A tyrosine, with its broad ring and polar tip, stood out on a largely helical face of the target, a YCII-related domain-containing protein from Alphaproteobacteria. Nonpolar and charged residues shared the surface around it. Variants of a nanobody (VHH) were ranked against this target, each step comparing one or two swaps in the binder with the parent, the best design up to that point. All structures and outcomes were computed, and none was measured in a laboratory.

Target sequence: MALLSEGQHLFVAELSYLAPMEEVDALIGPHRAFLKDQYAAGHFLASGAKVPRDGGVIIAIGTDIEEIEALFRLDPFYTSGVAQYRVIEFNPTMVADGLR

Starting nanobody: QLQLVESGGGLVQAGGSMRLSCAASGSDSNKVYGWHRQAPGKQRELVAAIDGRFTYYDDSVKGRFTISRDNTKNTVYLQMNSLKVEDTAVYYCARIGPPGPAADYWGQGTQVTVSS

A model of the two together, with the target as the first chain:
């Protein structure tokens, strides 16, 4: 099955830490569990820590920025207040072979 | 001013079911409602959250608990099935507001006790 369908957009979500690293690290387990659920549901394409590690980036698939932002507000990092998100939506008119 | 009032707690045997309700009153900006719980001597932990059509569950309750929201009644529910003794805790409804952690609203809590 194609990972990215016609009409879908990509969302670049930058996650920025708002708390000391020990508070963030205490929530890594729940955060990773959240990510696994979204990968399984087909909402996320890729994610990882920023370099240097002051946050992370998640690449999401969808059609509506308001819905994607609602999804990110369920991240334990957000609900516990240790991180905030900034989301950029784009129309992927060119993609690597294999994504479609 | 937002107020959150939990109800539905009580005593239940292990394996049983219970539904918690969280009635929200007052004007409110948005949208993330969650249930947290705190057992004696433990830290409060997020159990489930809902924002629009999306939900989150802690691994310890996945498959057993269901969070839902009725926008016409401005009420959030937690359906708890297959209850275990370790689910015993005070359950708090919370609304997480933007931006950051200072914008949280909490209910007073409702006790759930699961007996073996």
């Amino acid at each position: 099955m194609a990972l990215l369908s016609e009409g879908q957009h990509l969302f670049v979500a930058e996650l920025s830490y708002l708390a000391p690293m020990e508070e963030v690290d205490a929530l890594i387990g729940p955060h990773r569990a959240f990510l696994k659920d979204q990968y399984a549901a087909g909402h996320f394409l890729a994610s990882g820590a920023k370099v240097p590690r002051d946050g992370g980036v998640i690449i999401a698939i969808g059609t509506d920025i308001e819905e994607i932002e609602a999804l990110f507000r369920l991240d334990p990092f957000y609900t516990s207040g240790v991180a905030q998100y900034r989301v950029i939506e784009f129309n992927p008119t060119m993609v690597a072979d294999g994504l479609r | 001013q937002l107020q959150l009032v939990e109800s539905g707690g009580g005593l239940v045997q292990a394996g049983g079911s219970m539904r918690l309700s969280c009635a929200a009153s007052g004007s409110d900006s948005n949208k993330v409602y969650g249930w947290h719980r705190q057992a004696p001597g433990k830290q409060r932990e997020l159990v489930a959250a809902i924002d629009g059509r999306f939900t989150y569950y802690d691994d310890s309750v996945k498959g057993r608990f269901t969070i839902s929201r009725d926008n016409t009644k401005n009420t959030v529910y937690l359906q708890m099935n297959s209850l275990k003794v370790e689910d015993t805790a005070v359950y708090y409804c919370a609304r997480i507001g933007p931006p950051g952690p200072a914008a949280d609203y909490w209910g007073q809590g409702t006790q759930v006790t699961v007996s073996s």

Residues were numbered sequentially along each chain, without an antibody numbering scheme.

## Step 1: D104L

Predicted binding was weaker with D104L, which replaced an acidic residue in the CDR3 loop with a nonpolar one. Neither the starting design nor the variant could be placed reliably on the target, so contacts offered no explanation.

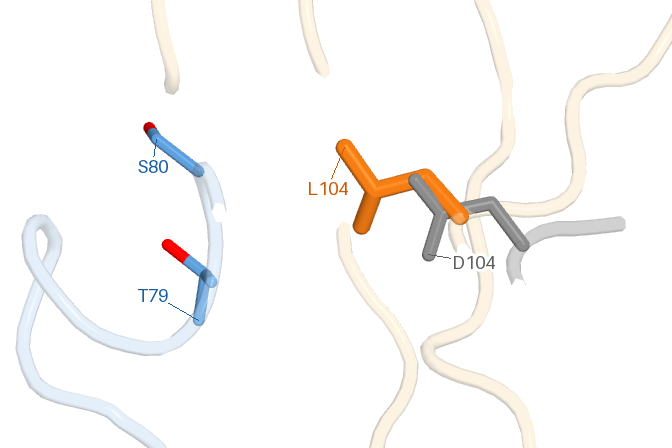
D104L near target T79 and S80, with the old side chain in gray, the new one in orange and target residues in blue. Only one of the repeated predictions is pictured each time, with dashes for its possible hydrogen bonds; the text follows the consensus of the predictions, so the two can differ.

## Step 2: R53L

R53L, in CDR2, was expected to hurt. It removed a positive charge, but the binding position was uncertain before and after, and the cause remained unknown. The starting design stayed the parent.

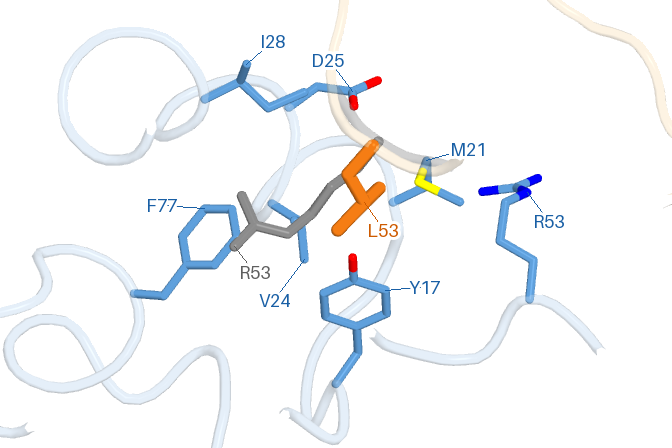
Binder swap R53L, with the old binder laid onto the new pose, near target residues including Y17, M21, D25 and F77.

## Step 3: D51S and G97N

With D51S in CDR2 and G97N in CDR3, predicted binding was much stronger. The nanobody now had a well-defined position, in which its S51 hydrogen-bonded to the backbone of target A70 and rested against target L74. Binder N97 made no consistent contact. A small, neutral side chain plausibly suited this nonpolar patch better than aspartate, although this step could not divide the credit. Both swaps were carried forward.

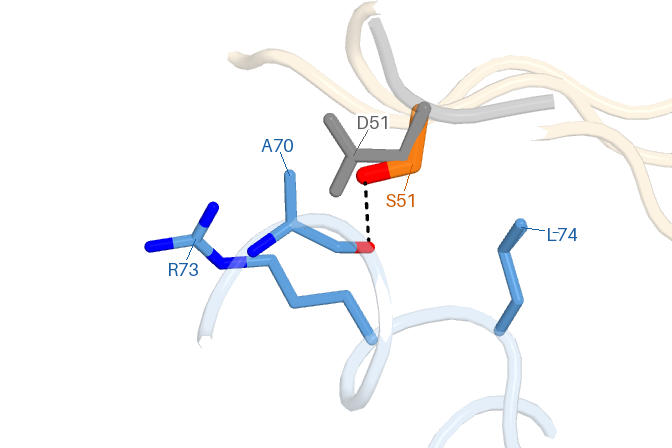
D51S beside target A70, R73 and L74.

## Step 4: A102G and D104L

The CDR3 pair A102G and D104L was predicted to be harmful. Binder A102 had lain against target S80, whereas glycine found no lasting partner, and position 104 had none in either form. Binder L46, Y56 and P98 also lost contact with target T79, P76 and G81, respectively. Neither swap could be blamed individually.

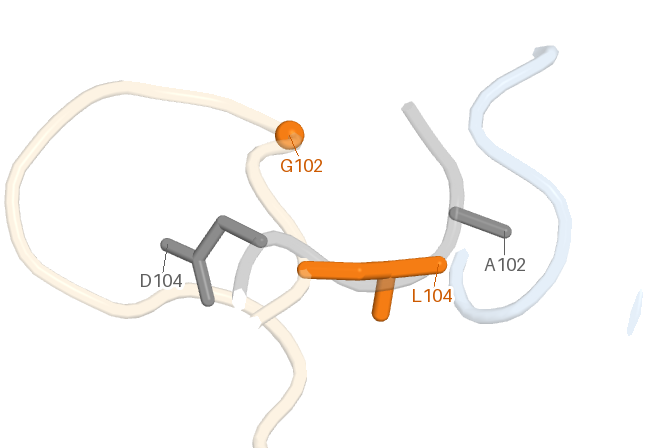
A102G and D104L, with the old binder laid onto the new pose and no target residue near enough to draw.

## Step 5: F54V and T55I

Predicted binding became much weaker after F54V and T55I in CDR2. The parent's F54 had nestled against target E67, A70 and L71, while its T55 grazed target L74. The variant could not be positioned with confidence. Losing the ring was a plausible cause, but T55I may have contributed.

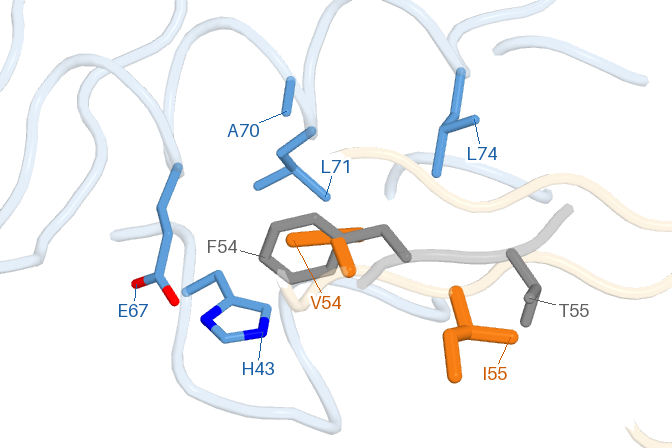
F54V and T55I with target H43, E67, A70, L71 and L74.

## Step 6: D104L

Made alone on the parent from step 3, D104L was expected to hurt. Neither side chain held a contact with the target, yet binder P98 lost target G81 and binder A102 lost target S80. The aspartate may have helped indirectly by shaping CDR3, and it was retained.

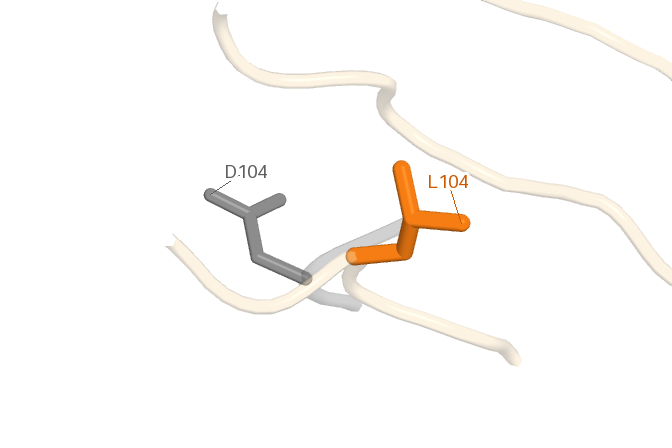
D104L, with no target residue near enough to draw.

## Step 7: V32Q and F54M

Together, V32Q in CDR1 and F54M in CDR2 were predicted to be very harmful. Binder V32 had leaned on target R73, and binder F54 on target E67, A70 and L71, but no reliable arrangement emerged for the variant. The longer, polar glutamine, the missing ring, or both could have been responsible.

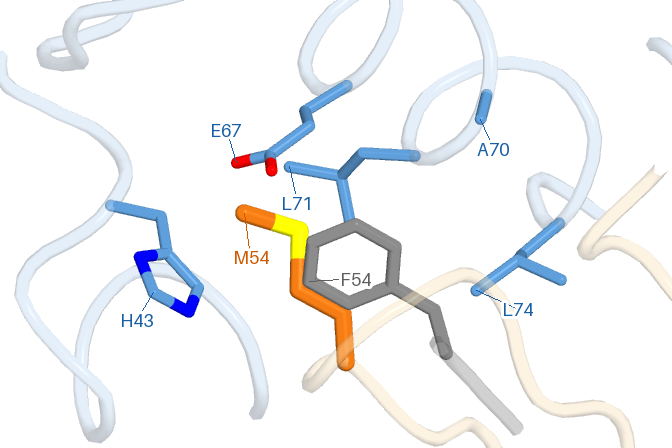
F54M among target H43, E67, A70, L71 and L74.

## Step 8: A102G

On its own, A102G made predicted binding stronger. Alanine's contact with target S80 gave way to a hydrogen bond between the backbones of binder G102 and target Y78. Binder I96 also met that tyrosine, and binder P99 gained a backbone hydrogen bond to it. Binder P98 moved from target Y78 and G81 to R73, while binder L46 lost target T79.

Glycine permits backbone angles that other residues disfavor, which probably let the loop settle against the target. The swap was carried forward, and it pointed to D104L as the liability in step 4.

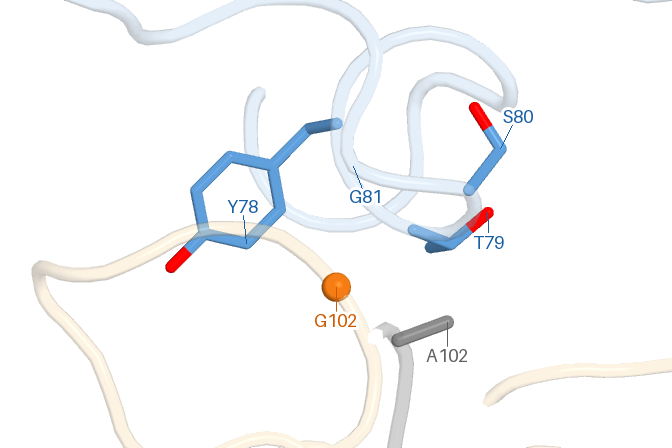
A102G alongside target Y78, T79, S80 and G81.

## Step 9: S51D

Restoring aspartate with S51D left predicted binding much weaker. Binder D51 touched target A70 and L74 and even formed a salt bridge with target R73, but serine's hydrogen bond to the A70 backbone was gone. An ionized aspartate cannot donate such a bond and is costly to strip of water, and the salt bridge apparently did not compensate. This isolated the value of S51, which stayed in the parent.

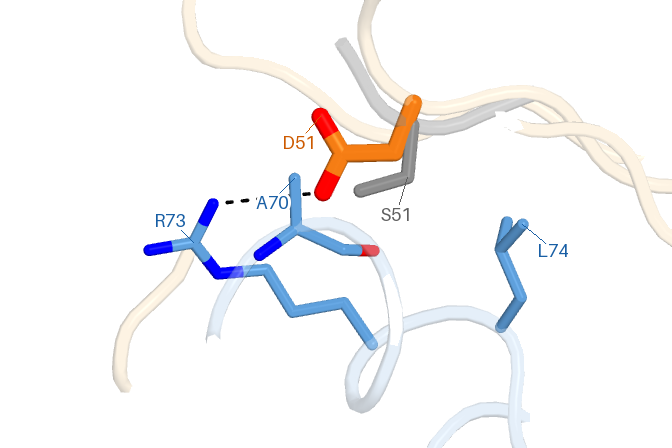
S51D next to target A70, R73 and L74.

## Step 10: A49V and G52M

A49V and G52M, both in CDR2, were expected to hurt badly. The small original residues had only brushed target L74 and A70, respectively, and enlarging both left the binder without a dependable placement. Crowding or a distorted loop seemed likely, though the two effects were not separated.

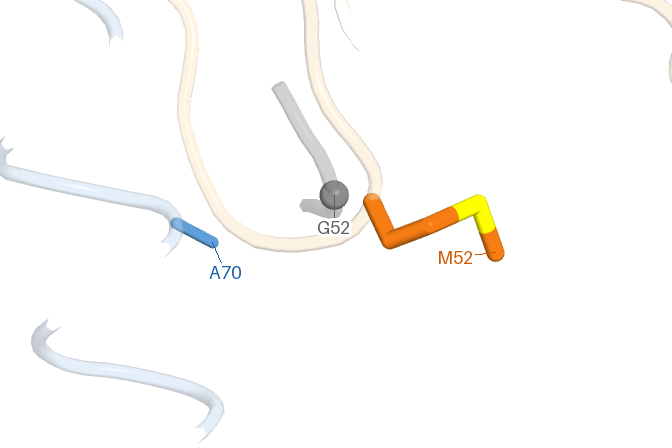
G52M near target A70, with the variant laid onto the earlier design's pose.

## Step 11: F54M and T55D

Combining F54M with T55D in CDR2 gave weaker predicted binding. Methionine kept the ring's contacts with target E67 and L71 but exchanged A70 for H43. Binder D55 made a backbone hydrogen bond to target Q38, where threonine had skimmed target L74. Binder L46 and A49 gained packing, but binder R53 and Y56 lost some, and binder P99 lost its bond to target Y78. These mixed changes singled out neither swap.

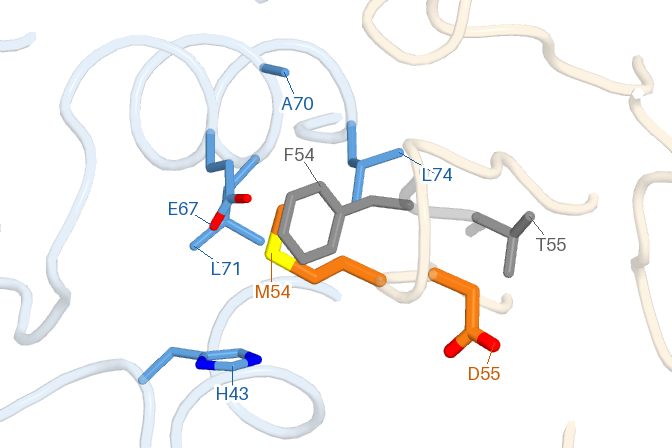
F54M and T55D beside target H43, E67, A70, L71 and L74.

## Step 12: P101R

In CDR3, P101R was predicted to be harmful. The proline had fitted among target L18, Y78, G81, A83 and Q84, whereas arginine made only glancing contact with target E23 and G81. Binder I96 and P99 also let go of target Y78. A long, charged side chain appeared poorly suited to a niche that had held a compact, nonpolar ring.

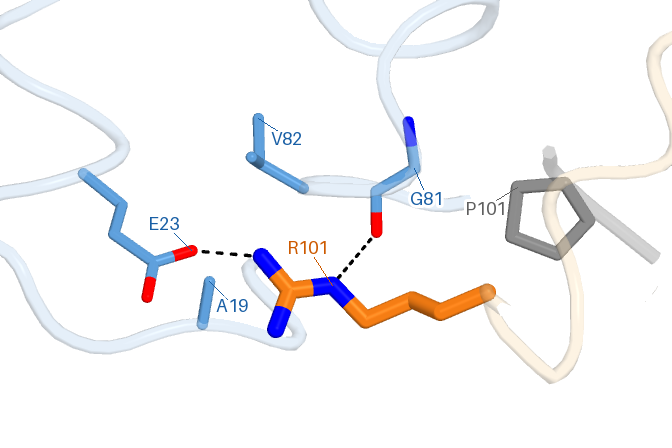
P101R with target A19, E23, G81 and V82, the old binder laid onto the new pose.

## Step 13: F54I

The single CDR2 swap F54I made predicted binding much weaker. Isoleucine still met target A70 and L71 and added L74, but no longer reached E67. Binder R53 also stopped packing against that glutamate. Nonpolar character alone therefore seemed insufficient, and the reach or flat shape of phenylalanine probably mattered.

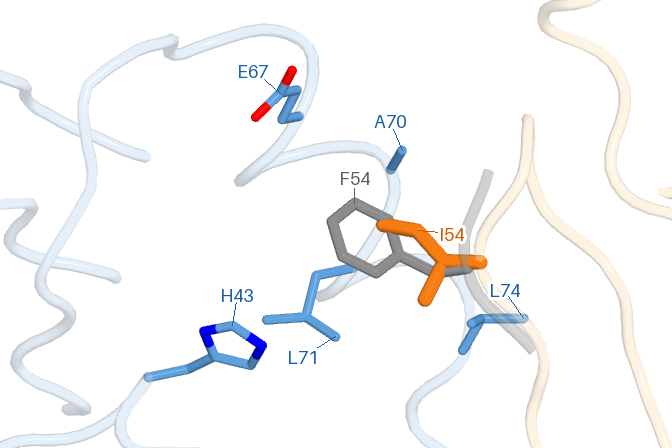
F54I with target H43, E67, A70, L71 and L74.

## Step 14: G102H

G102H was expected to hurt. Histidine only grazed target S80, and the backbone hydrogen bond to target Y78 disappeared, along with the contacts that binder I96, P98 and P99 had gained in step 8. Adding a side chain here apparently undid that arrangement of CDR3.

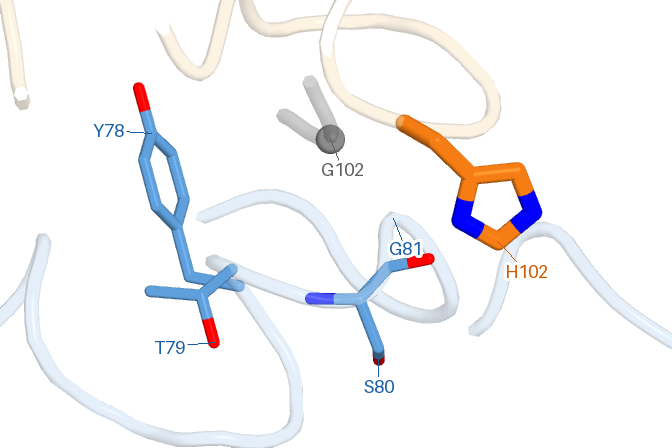
G102H near target Y78, T79, S80 and G81.

## Step 15: G102P

Predicted binding was weaker with G102P. Proline, which has no backbone NH to donate, lost the bond to target Y78 and found no stable substitute. The same neighboring CDR3 contacts vanished as with histidine. Since alanine, histidine and proline all ranked below glycine, the position seemed to need minimal bulk or a flexible backbone.

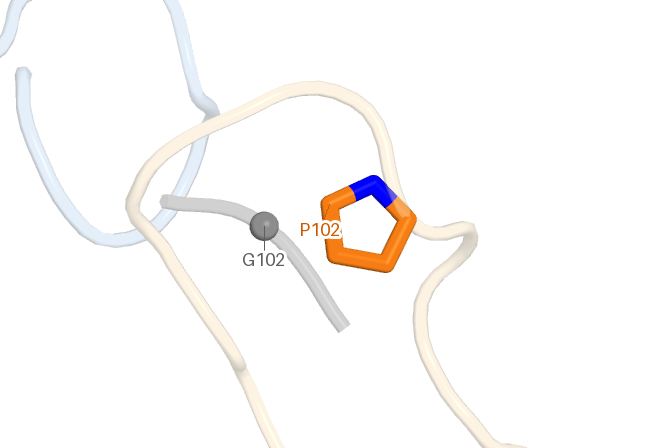
G102P, with the old binder laid onto the new pose and no target residue close enough to show.

## Step 16: R53K

The CDR2 swap R53K was predicted to be harmless, ranking about level with the parent. Lysine preserved the salt bridge to target E67 without arginine's additional packing, which suggested that the positive charge was the useful feature. The parent kept its arginine.

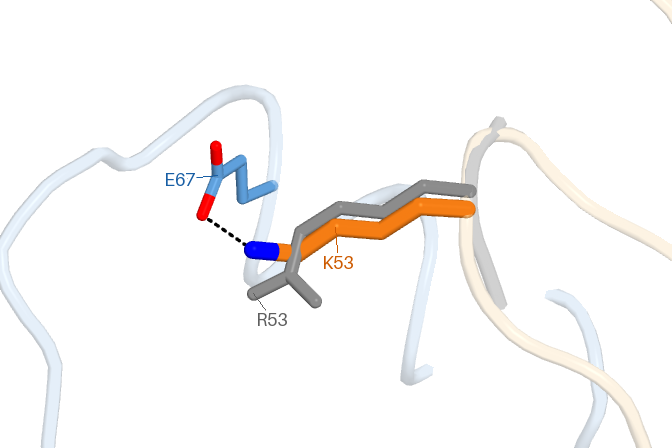
R53K beside target E67.

## Step 17: P99Y

P99Y, in CDR3, was expected to help. Proline had made backbone hydrogen bonds to target Y78 and Q84, whereas the new tyrosine touched Y78 only lightly. Elsewhere, binder V32 gained target A70, and framework residue L46 gained target P76 and T79. Binder S51 lost its hydrogen bond to target A70, and binder R53 and F54 lost packing against target E67 and A70, respectively. The contacts did not clearly explain the gain, though the whole nanobody may have shifted slightly. The swap was carried forward.

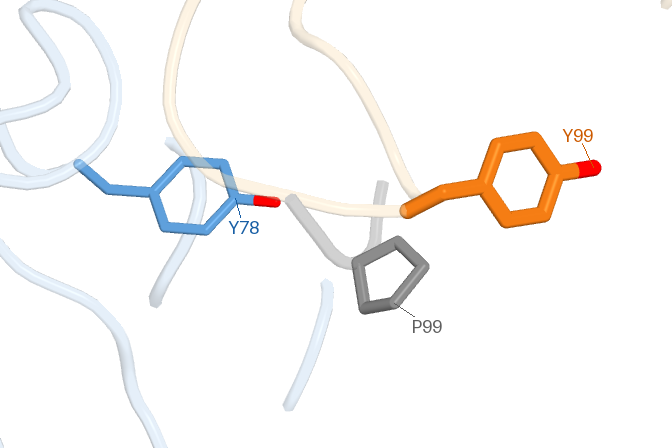
P99Y next to target Y78.

## Step 18: V32W and F54N

With V32W in CDR1 and F54N in CDR2, predicted binding was far weaker. The parent's V32 had sat against target A70 and R73, and its F54 against target H43, E67 and L71. The variant had no trustworthy binding position. Tryptophan may have been too bulky, or asparagine too small and polar, and the pairing left this unresolved.

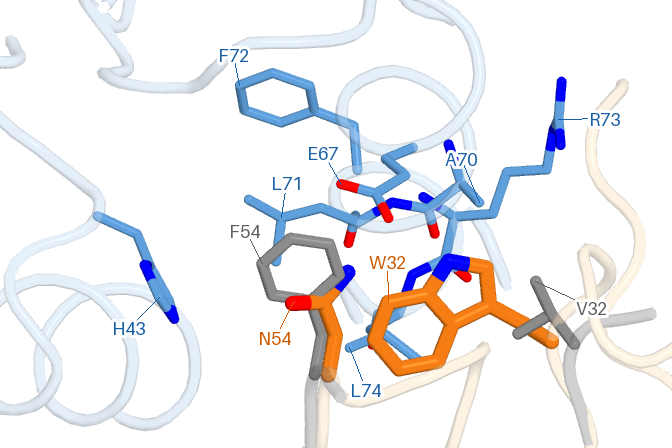
V32W and F54N near target H43, E67, A70, L71 and R73, with the variant laid onto the earlier design's pose.

## Step 19: P101F

The CDR3 swap P101F was predicted to be very harmful. Phenylalanine retained proline's contacts with target L18 and Y78 but lost G81, A83 and Q84. Taken with P101R, this suggested that proline's compact shape or its constraint on the loop mattered more than added surface.

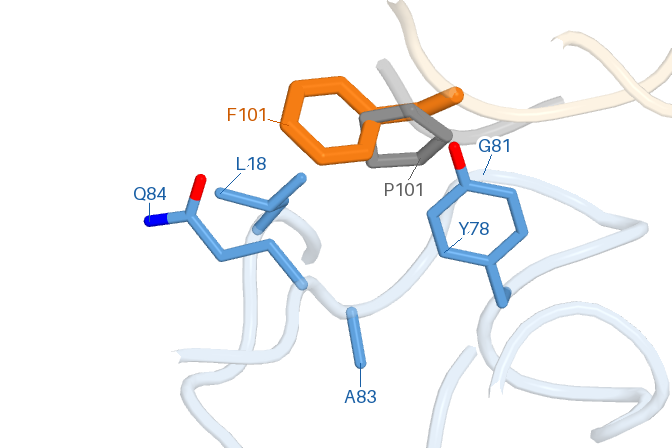
P101F among target L18, Y78, G81, A83 and Q84.

## The final design and the target's preferences

The best design was the parent established in step 17. It carried D51S, G97N, P99Y and A102G, had a confidently modelled interface, and was predicted to bind much more strongly than the start.

Final nanobody: QLQLVESGGGLVQAGGSMRLSCAASGSDSNKVYGWHRQAPGKQRELVAAISGRFTYYDDSVKGRFTISRDNTKNTVYLQMNSLKVEDTAVYYCARINPYGPGADYWGQGTQVTVSS

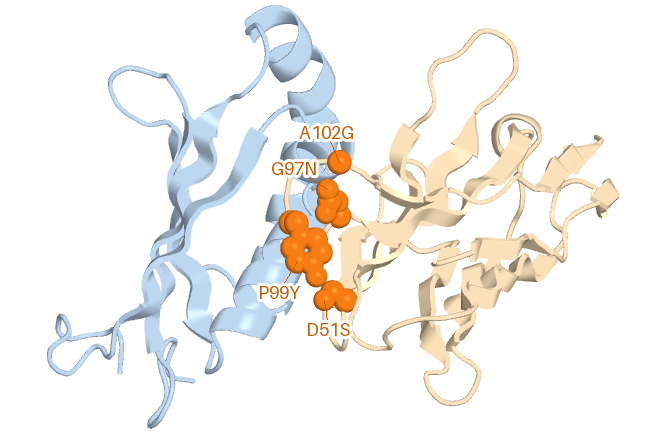
The whole final complex, with the target in pale blue, the binder in pale orange and side chains that differ from the start as orange spheres.

Along the target helix spanning E67 to L74, the predictions favored a small, neutral serine at binder position 51 and a phenylalanine ring at 54. Serine still packed against target A70 and L74 in the final design, so its size and lack of charge may have mattered more than its earlier hydrogen bond. Either arginine or lysine at binder position 53 paired with target E67, while the binder's small V32 and A49 lay against the same helix.

Around target Y78, the predictions favored a CDR3 that could bring its backbone close. Binder N97, G100 and G102 all made backbone hydrogen bonds to this tyrosine, and binder I96 and P101 packed against it. The loop fared best with proline at 101, glycine at 102 and tyrosine at 99, while the contribution of N97 was never isolated.

Other contacts extended the interface but were not tested individually. Binder L46 met target P76 and T79, and binder Y56 met target A33, F34 and P76. Binder T55 and Y57 made backbone hydrogen bonds to target Q38 and D37, respectively, and binder K62 formed a salt bridge with that aspartate.

The predictions disfavored aspartate at binder position 51, isoleucine at 54, large side chains at 101, every tested alternative to glycine at 102, and leucine at 104. Paired swaps also cautioned, less directly, against enlarging positions 32, 49 and 52 or otherwise replacing the ring at 54. Overall, they favored compact residues and an accessible backbone where the loops met the target closely, with an aromatic ring reaching target H43, E67 and L71.